Designing a minibinder for an AsnC/Lrp ligand binding domain protein

The target is a transcription regulator AsnC/Lrp ligand binding domain-containing protein from the TACK group.

Target sequence: MEAYIFVKIAGQSDMCGYNRSVLERIAKIKGVKDAQLLFGDYDAIVFLDLPKIHDIENTVMEEIHLVEGVESTLTLLSVDDEVLE

Starting binder: GPKKRVFLQSEVTRKKDKNGKESITMDRQIVDKKGKVLAEINVDLKSGKIKLIKIASKKGAKALDLLLELVANLEEDEDDDEEPLVFIIEVDN

Structure prediction before any mutation:
């Protein structure tokens, strides 16, 4: 199951490498397939691939959000509509 | 298949106040392909209390079950008086 996690990093490190260091720590998390810095309202995008929605949830809440500097996340994932039947 | 998809959108924000006290809030939505919110939940993760439940359609009832299943792992505050899950159901007319 694939999810995209937009990450806002606490915005006022004066160090140009700070966001990259945060992202490198995120990239070590199990299930992270890719992580890239962004320009815009979010500072990074993280791509997760994990077996279940619950695994994605736990990774966001118990792993990504525990990385120092992570201020907020927006998780986007799509599911087959049959889960609503 | 991937023919029909709905989207889970979950925004989690962690803030620290002047005293070093953290607050964590979560806003979760199930959204259809047209961007219509089928269900929404807003949770104060410090207290474990759900502040808002919104259901926009009959599909929203199933969407709410998915949101609640995901929230069940996030109740960490044991000092509340163990209030039951409180929710308000709105029908989008």
């Amino acid at each position: 199951m694939e999810a995209y996690i937009f990450v806002k990093i606490a915005g006022q490190s004066d160090m140009c490498g700070y966001n990259r260091s945060v992202l490198e720590r995120i990239a070590k998390i199990k299930g992270v397939k890719d992580a890239q810095l962004l320009f815009g309202d979010y500072d990074a995008i993280v791509f997760l691939d994990l077996p279940k929605i619950h695994d994605i949830e736990n990774t966001v809440m118990e792993e990504i959000h525990l990385v120092e500097g992570v201020e907020s996340t927006l998780t986007l994932l799509s599911v087959d509509d049959e889960v609503l039947e | 298949g991937p023919k029909k998809r709905v989207f889970l959108q979950s925004e989690v924000t962690r803030k620290k106040d002047k005293n070093g006290k953290e607050s964590i809030t979560m806003d979760r939505q199930i959204v259809d392909k047209k961007g219509k919110v089928l269900a929404e939940i807003n949770v104060d993760l410090k207290s474990g209390k759900i502040k808002l439940i919104k259901i926009a359609s009959k599909k929203g009832a199933k969407a709410l079950d998915l949101l609640l299943e995901l929230v069940a792992n996030l109740e960490e505050d044991e000092d509340d008086d163990e209030e039951p899950l409180v929710f308000i159901i709105e029908v989008d007319n």

All structures and binding outcomes here are computed predictions, not experimental measurements.

Problem: With the starting binder as the reference, how does a candidate fare with L8I in its first strand and K33E in a loop?

Solution: It outperforms the reference in silico and takes its place. Like leucine, I8 packs against target L77 and shares a backbone hydrogen bond with it; E33 makes no lasting contact. Binder R5 gains packing with target V79 and D80, and binder V6 with target D81. Isoleucine's preference for strands may help, but neither replacement is tested alone.

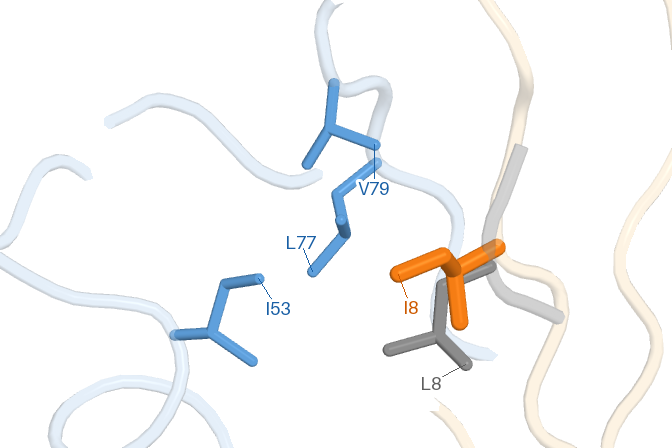
L8I beside target I53, L77 and V79, with the old side chain gray, the new one orange and target residues blue. In every panel, a dashed line is a polar contact in that particular model; a bond that most other predictions lack is treated as absent in the text.

Problem: What follows from the binder replacements P2N, in a loop, and R5M, in the first strand?

Solution: The candidate underperforms in silico. Position 2 makes no stable contact either way. M5 still packs against target S78, V79 and D80, but cannot reproduce arginine's hydrogen bonds to S78, a plausible cost.

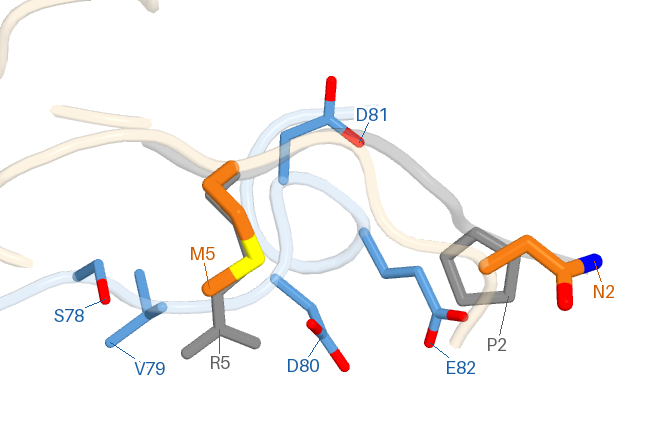
R5M and P2N, shown with target S78, V79, D80, D81 and E82.

Problem: How does the binder respond to R5W and E11D in its first strand, L45M in a loop and A63W in its helix?

Solution: In silico, it underperforms. W5 trades hydrogen bonds with target S78 for packing on target Y4, L76, L77 and S78. D11 meets target S72, W63 meets target L84, and M45 stays on target M61. The pose shifts, and binder K4 and V6 lose their backbone bonds to target D81 and V79. That disrupted pairing may outweigh the new contacts.

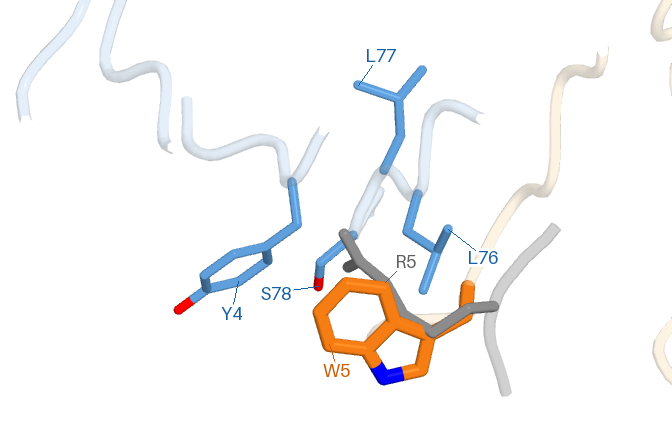
R5W with target Y4, L76, L77 and S78, the old binder overlaid on the new pose.

Problem: What happens with P2Y in a binder loop and S10N in the first strand?

Solution: This pair underperforms the reference in silico. Y2 finds no steady partner, and N10 keeps serine's backbone bond to target T75, so the contacts leave the result unexplained.

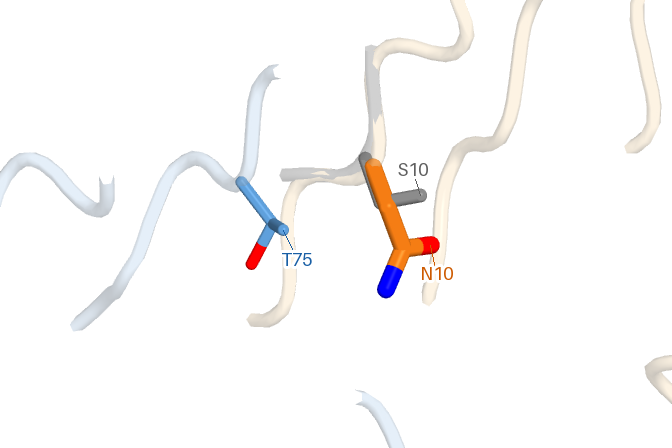
S10N beside target T75.

Problem: How does Q9A alone, in the binder's first strand, compare?

Solution: The candidate outperforms in silico and becomes the reference. Glutamine packs on target L76, whereas alanine only grazes target L74, T75 and L76. Perhaps a small nonpolar group suits this spot because it avoids partly burying a polar amide against leucine.

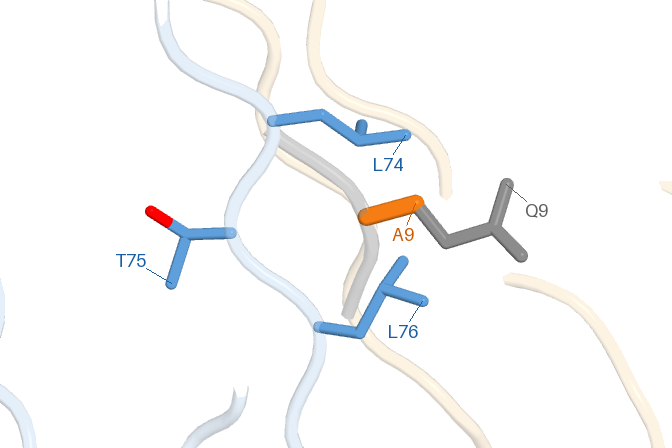
Q9A with target L74, T75 and L76.

Problem: What results from pairing R5M with L38W, in the binder's third strand?

Solution: The pair underperforms in silico. W38 packs on target D81 and L84, where leucine only brushes L84. M5, however, keeps only packing on target S78, losing the hydrogen bonds there and the salt bridge R5 now makes with target D80. Both candidates with R5M fall behind, suggesting that this acidic stretch favors a positive charge.

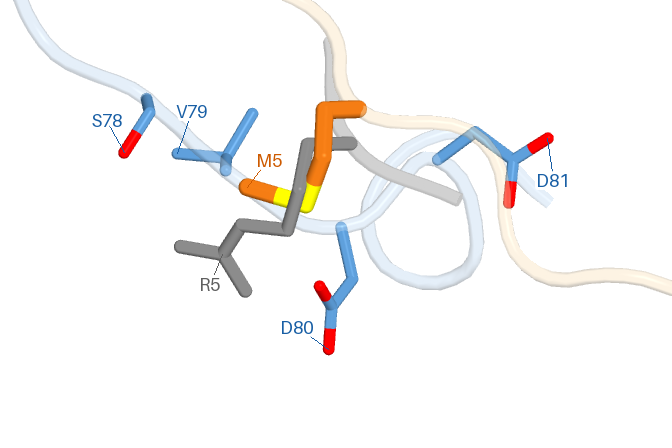
R5M with target S78, V79, D80 and D81.

Problem: How does the binder fare with V12T in its first strand, L45M in a loop, and K62E and L70Y in its helix?

Solution: It underperforms by a wide margin in silico, with no reliable pose. In the reference, V12 packs on target M61 and H65, L45 on target M61, K62 on target L84 and L70 on target I53. E62 might be repelled by the target's acidic end, or Y70 might crowd its site, but the cause cannot be isolated.

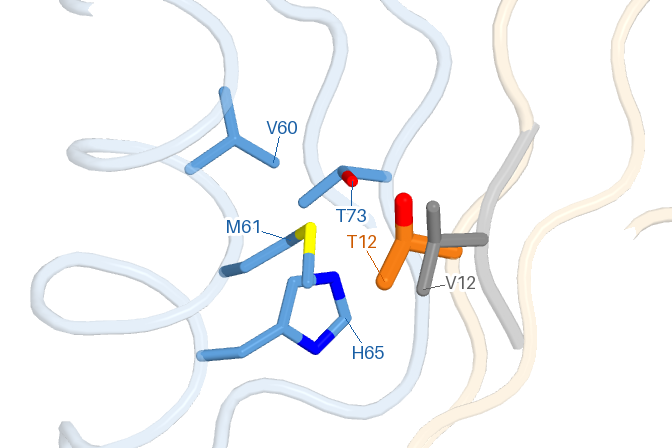
V12T with target V60, M61, H65 and T73.

Problem: What does L66F, in the binder's helix, do on its own?

Solution: It roughly ties in silico, so the reference stays. Leucine hardly reaches target V83, while the larger ring packs on both V83 and target I53. The extra hydrophobic contact brings no clear predicted gain.

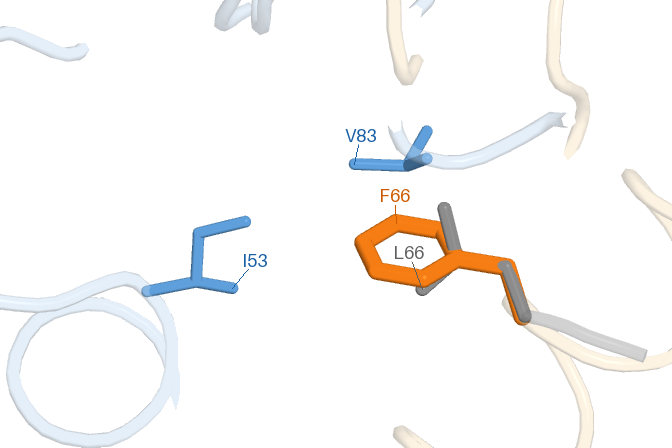
L66F with target I53 and V83.

Problem: What comes of I8M and V12H, both in the binder's first strand?

Solution: The candidate heavily underperforms in silico, and no dependable complex emerges. In the reference, I8 and V12 bond through their backbones to target L77 and T73. Both new residues lack the beta branching that favors strands, and histidine may be too bulky beside target M61 and H65. Either could be responsible.

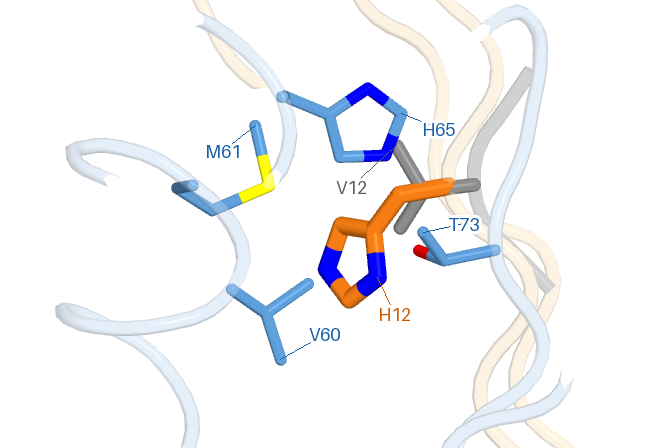
V12H with target V60, M61, H65 and T73.

Problem: How do L38Q, in the binder's third strand, and L70Q, in its helix, affect the comparison?

Solution: Together they underperform in silico. Q38 loses leucine's light touch on target L84, while Q70 still packs on target I53 and adds target H54. Polar amides are probably poorer partners than leucine for L84 and I53.

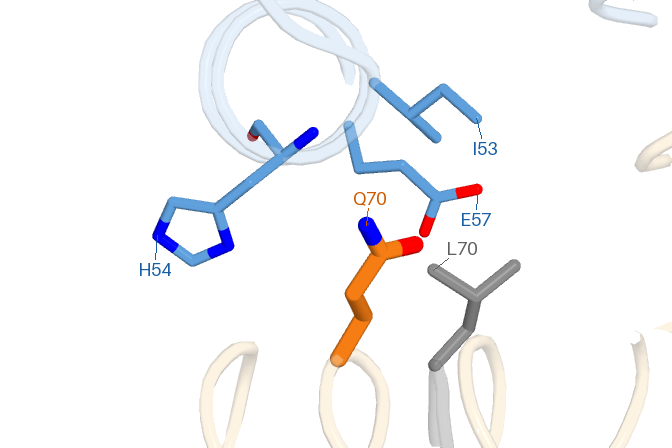
L70Q with target I53, H54 and E57.

Problem: Where does the binder stand with R5K and V12T in its first strand, Q29K in its second, and L66F in its helix?

Solution: This candidate outperforms in silico, and all four replacements enter the reference. K5 keeps the salt bridge to target D80 but drops arginine's other contacts. T12, branched like valine, preserves packing on target M61 and H65 and the backbone bond to target T73. F66 packs on target V83, and K29 has no steady target contact. No replacement can take sole credit, but V12T is evidently tolerated here.

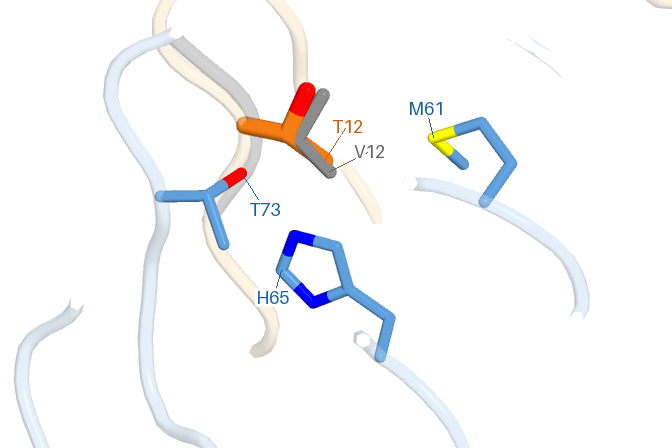
V12T with target M61, H65 and T73.

Problem: What is the effect of K4R, in a binder loop, with V6I, in the first strand?

Solution: Though chemically conservative, the pair underperforms severely in silico and yields no trustworthy pose. In the reference, K4 and V6 form backbone bonds with target D81 and V79, respectively, and both pack on D81. There may be little room for larger side chains at one or both positions.

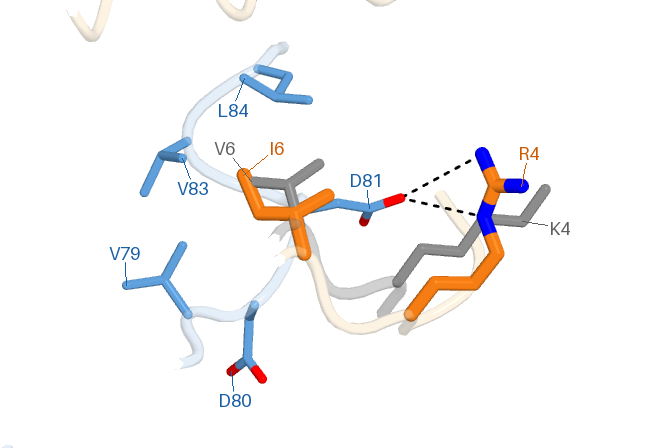
V6I and K4R with target V79, D80, D81, V83 and L84.

Problem: Does the charge reversal K3E, in a binder loop, matter?

Solution: It performs about the same in silico and is not retained. Lysine only skims target D80, and glutamate puts a like charge nearby. A flexible position at the interface's edge may allow water to screen the repulsion.

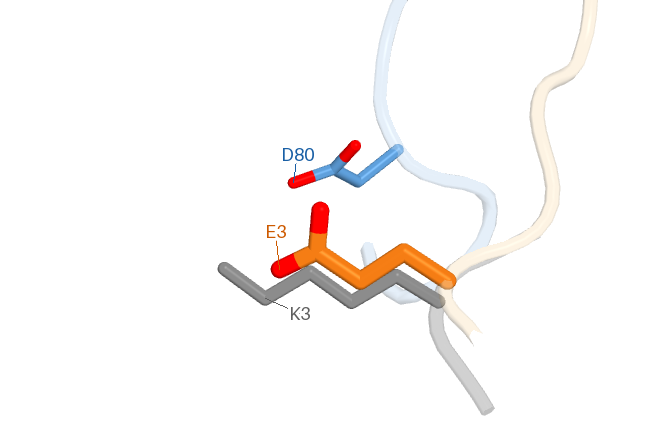
K3E beside target D80.

Problem: How does a candidate with R28K in the binder's second strand and E75L in its helix compare?

Solution: It outperforms in silico, becoming the reference. K28 preserves the salt bridge with target E57, position 75 has no lasting target contact before or after, and binder R14 loses a hydrogen bond to the backbone of target H65. These contacts do not account for the gain.

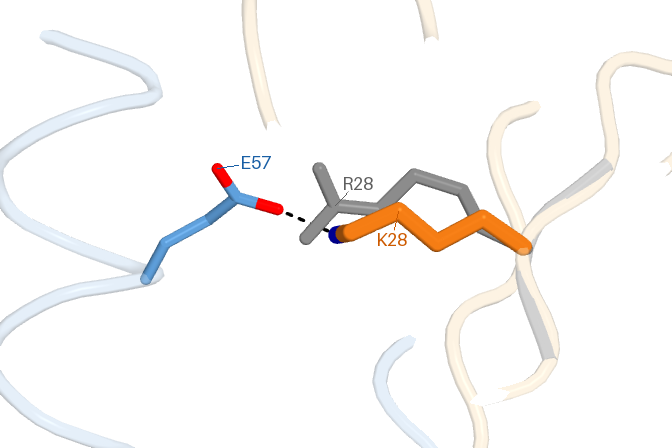
R28K beside target E57.

Problem: What happens when K5R restores arginine to the binder's first strand?

Solution: The two run about level in silico, and K5 stays. R5 keeps the salt bridge to target D80, adds hydrogen bonds to target S78 and packs on target S78, V79 and D80. The tie suggests that the shared positive charge matters more than these extras.

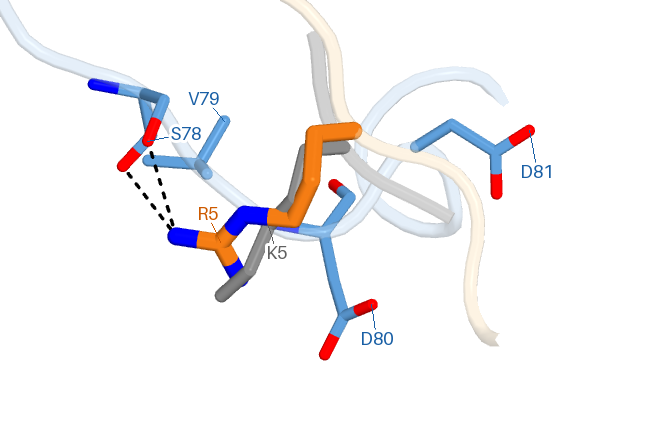
K5R with target S78, V79, D80 and D81.

Problem: How does I8L, in the binder's first strand, fare alongside D77N in its helix?

Solution: Little changes in silico, so neither is kept. L8 retains its backbone bond and packing with target L77 but loses target V79. Binder N77 hydrogen-bonds to target N58, which aspartate only grazes, and binder V6 gains target L84. These changes may offset one another.

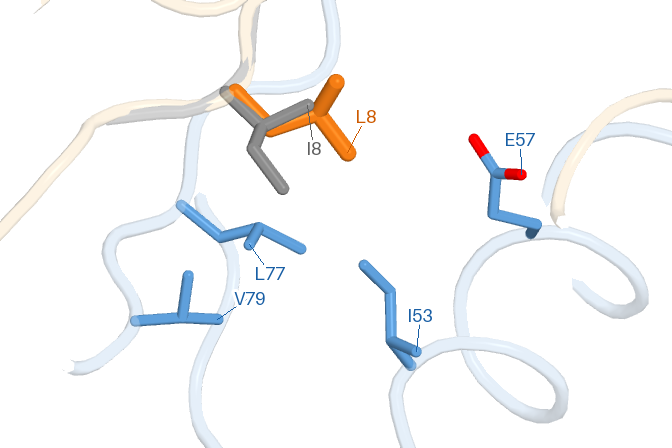
I8L with target I53, E57, L77 and V79.

Problem: What does L70P alone do in the binder's helix?

Solution: It underperforms the reference in silico. P70 packs on target E57 instead of I53, and binder I8 loses contact with target V79. Proline lacks the backbone NH that a helix needs, so distortion may compound the lost hydrophobic packing.

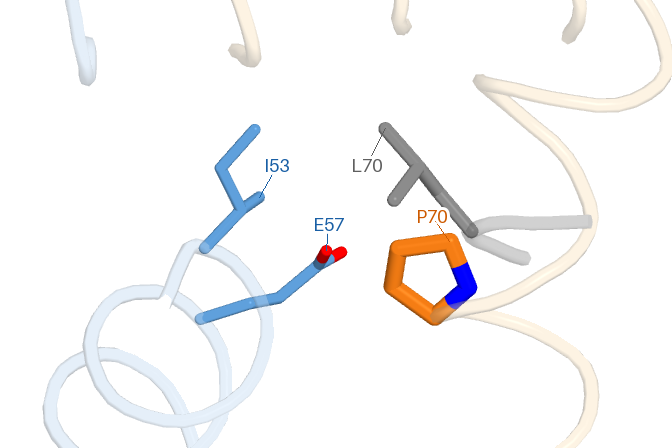
L70P with target I53 and E57.

The best design overall carries R5K, L8I, Q9A, V12T, R28K, Q29K, K33E, L66F and E75L. It far outperforms the starting binder in silico, and its interface is predicted with confidence.

Final binder: GPKKKVFIASETTRKKDKNGKESITMDKKIVDEKGKVLAEINVDLKSGKIKLIKIASKKGAKALDFLLELVANLLEDEDDDEEPLVFIIEVDN

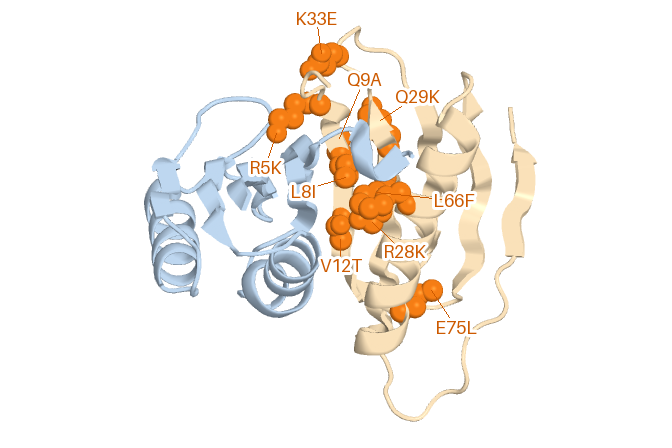
The final complex, with the target pale blue, the binder pale orange and side chains that differ from the start as orange spheres.

The predictions favor a binder that pairs with the target's strand, with backbone bonds from binder positions 4, 6, 8, 10, 12 and 14 to target D81, V79, L77, T75, T73 and E71. Along this strand they favor compact side chains: valine at 6, isoleucine or leucine at 8, alanine at 9, and threonine or valine at 12. Positive charges at binder positions 5, 28 and 59 meet target D80, E57 and D81. Hydrophobic side chains at 24 and 45 cover target M61, while phenylalanine or leucine at 66 and leucine at 70 suit the patch around target I53 and V83.

The predictions disfavor proline at binder position 70. Less certainly, since these replacements come in combinations, they argue against uncharged residues at 5, glutamine or tyrosine at 70, and the pairs K4R with V6I and I8M with V12H. Added contacts alone do not reliably improve predicted binding.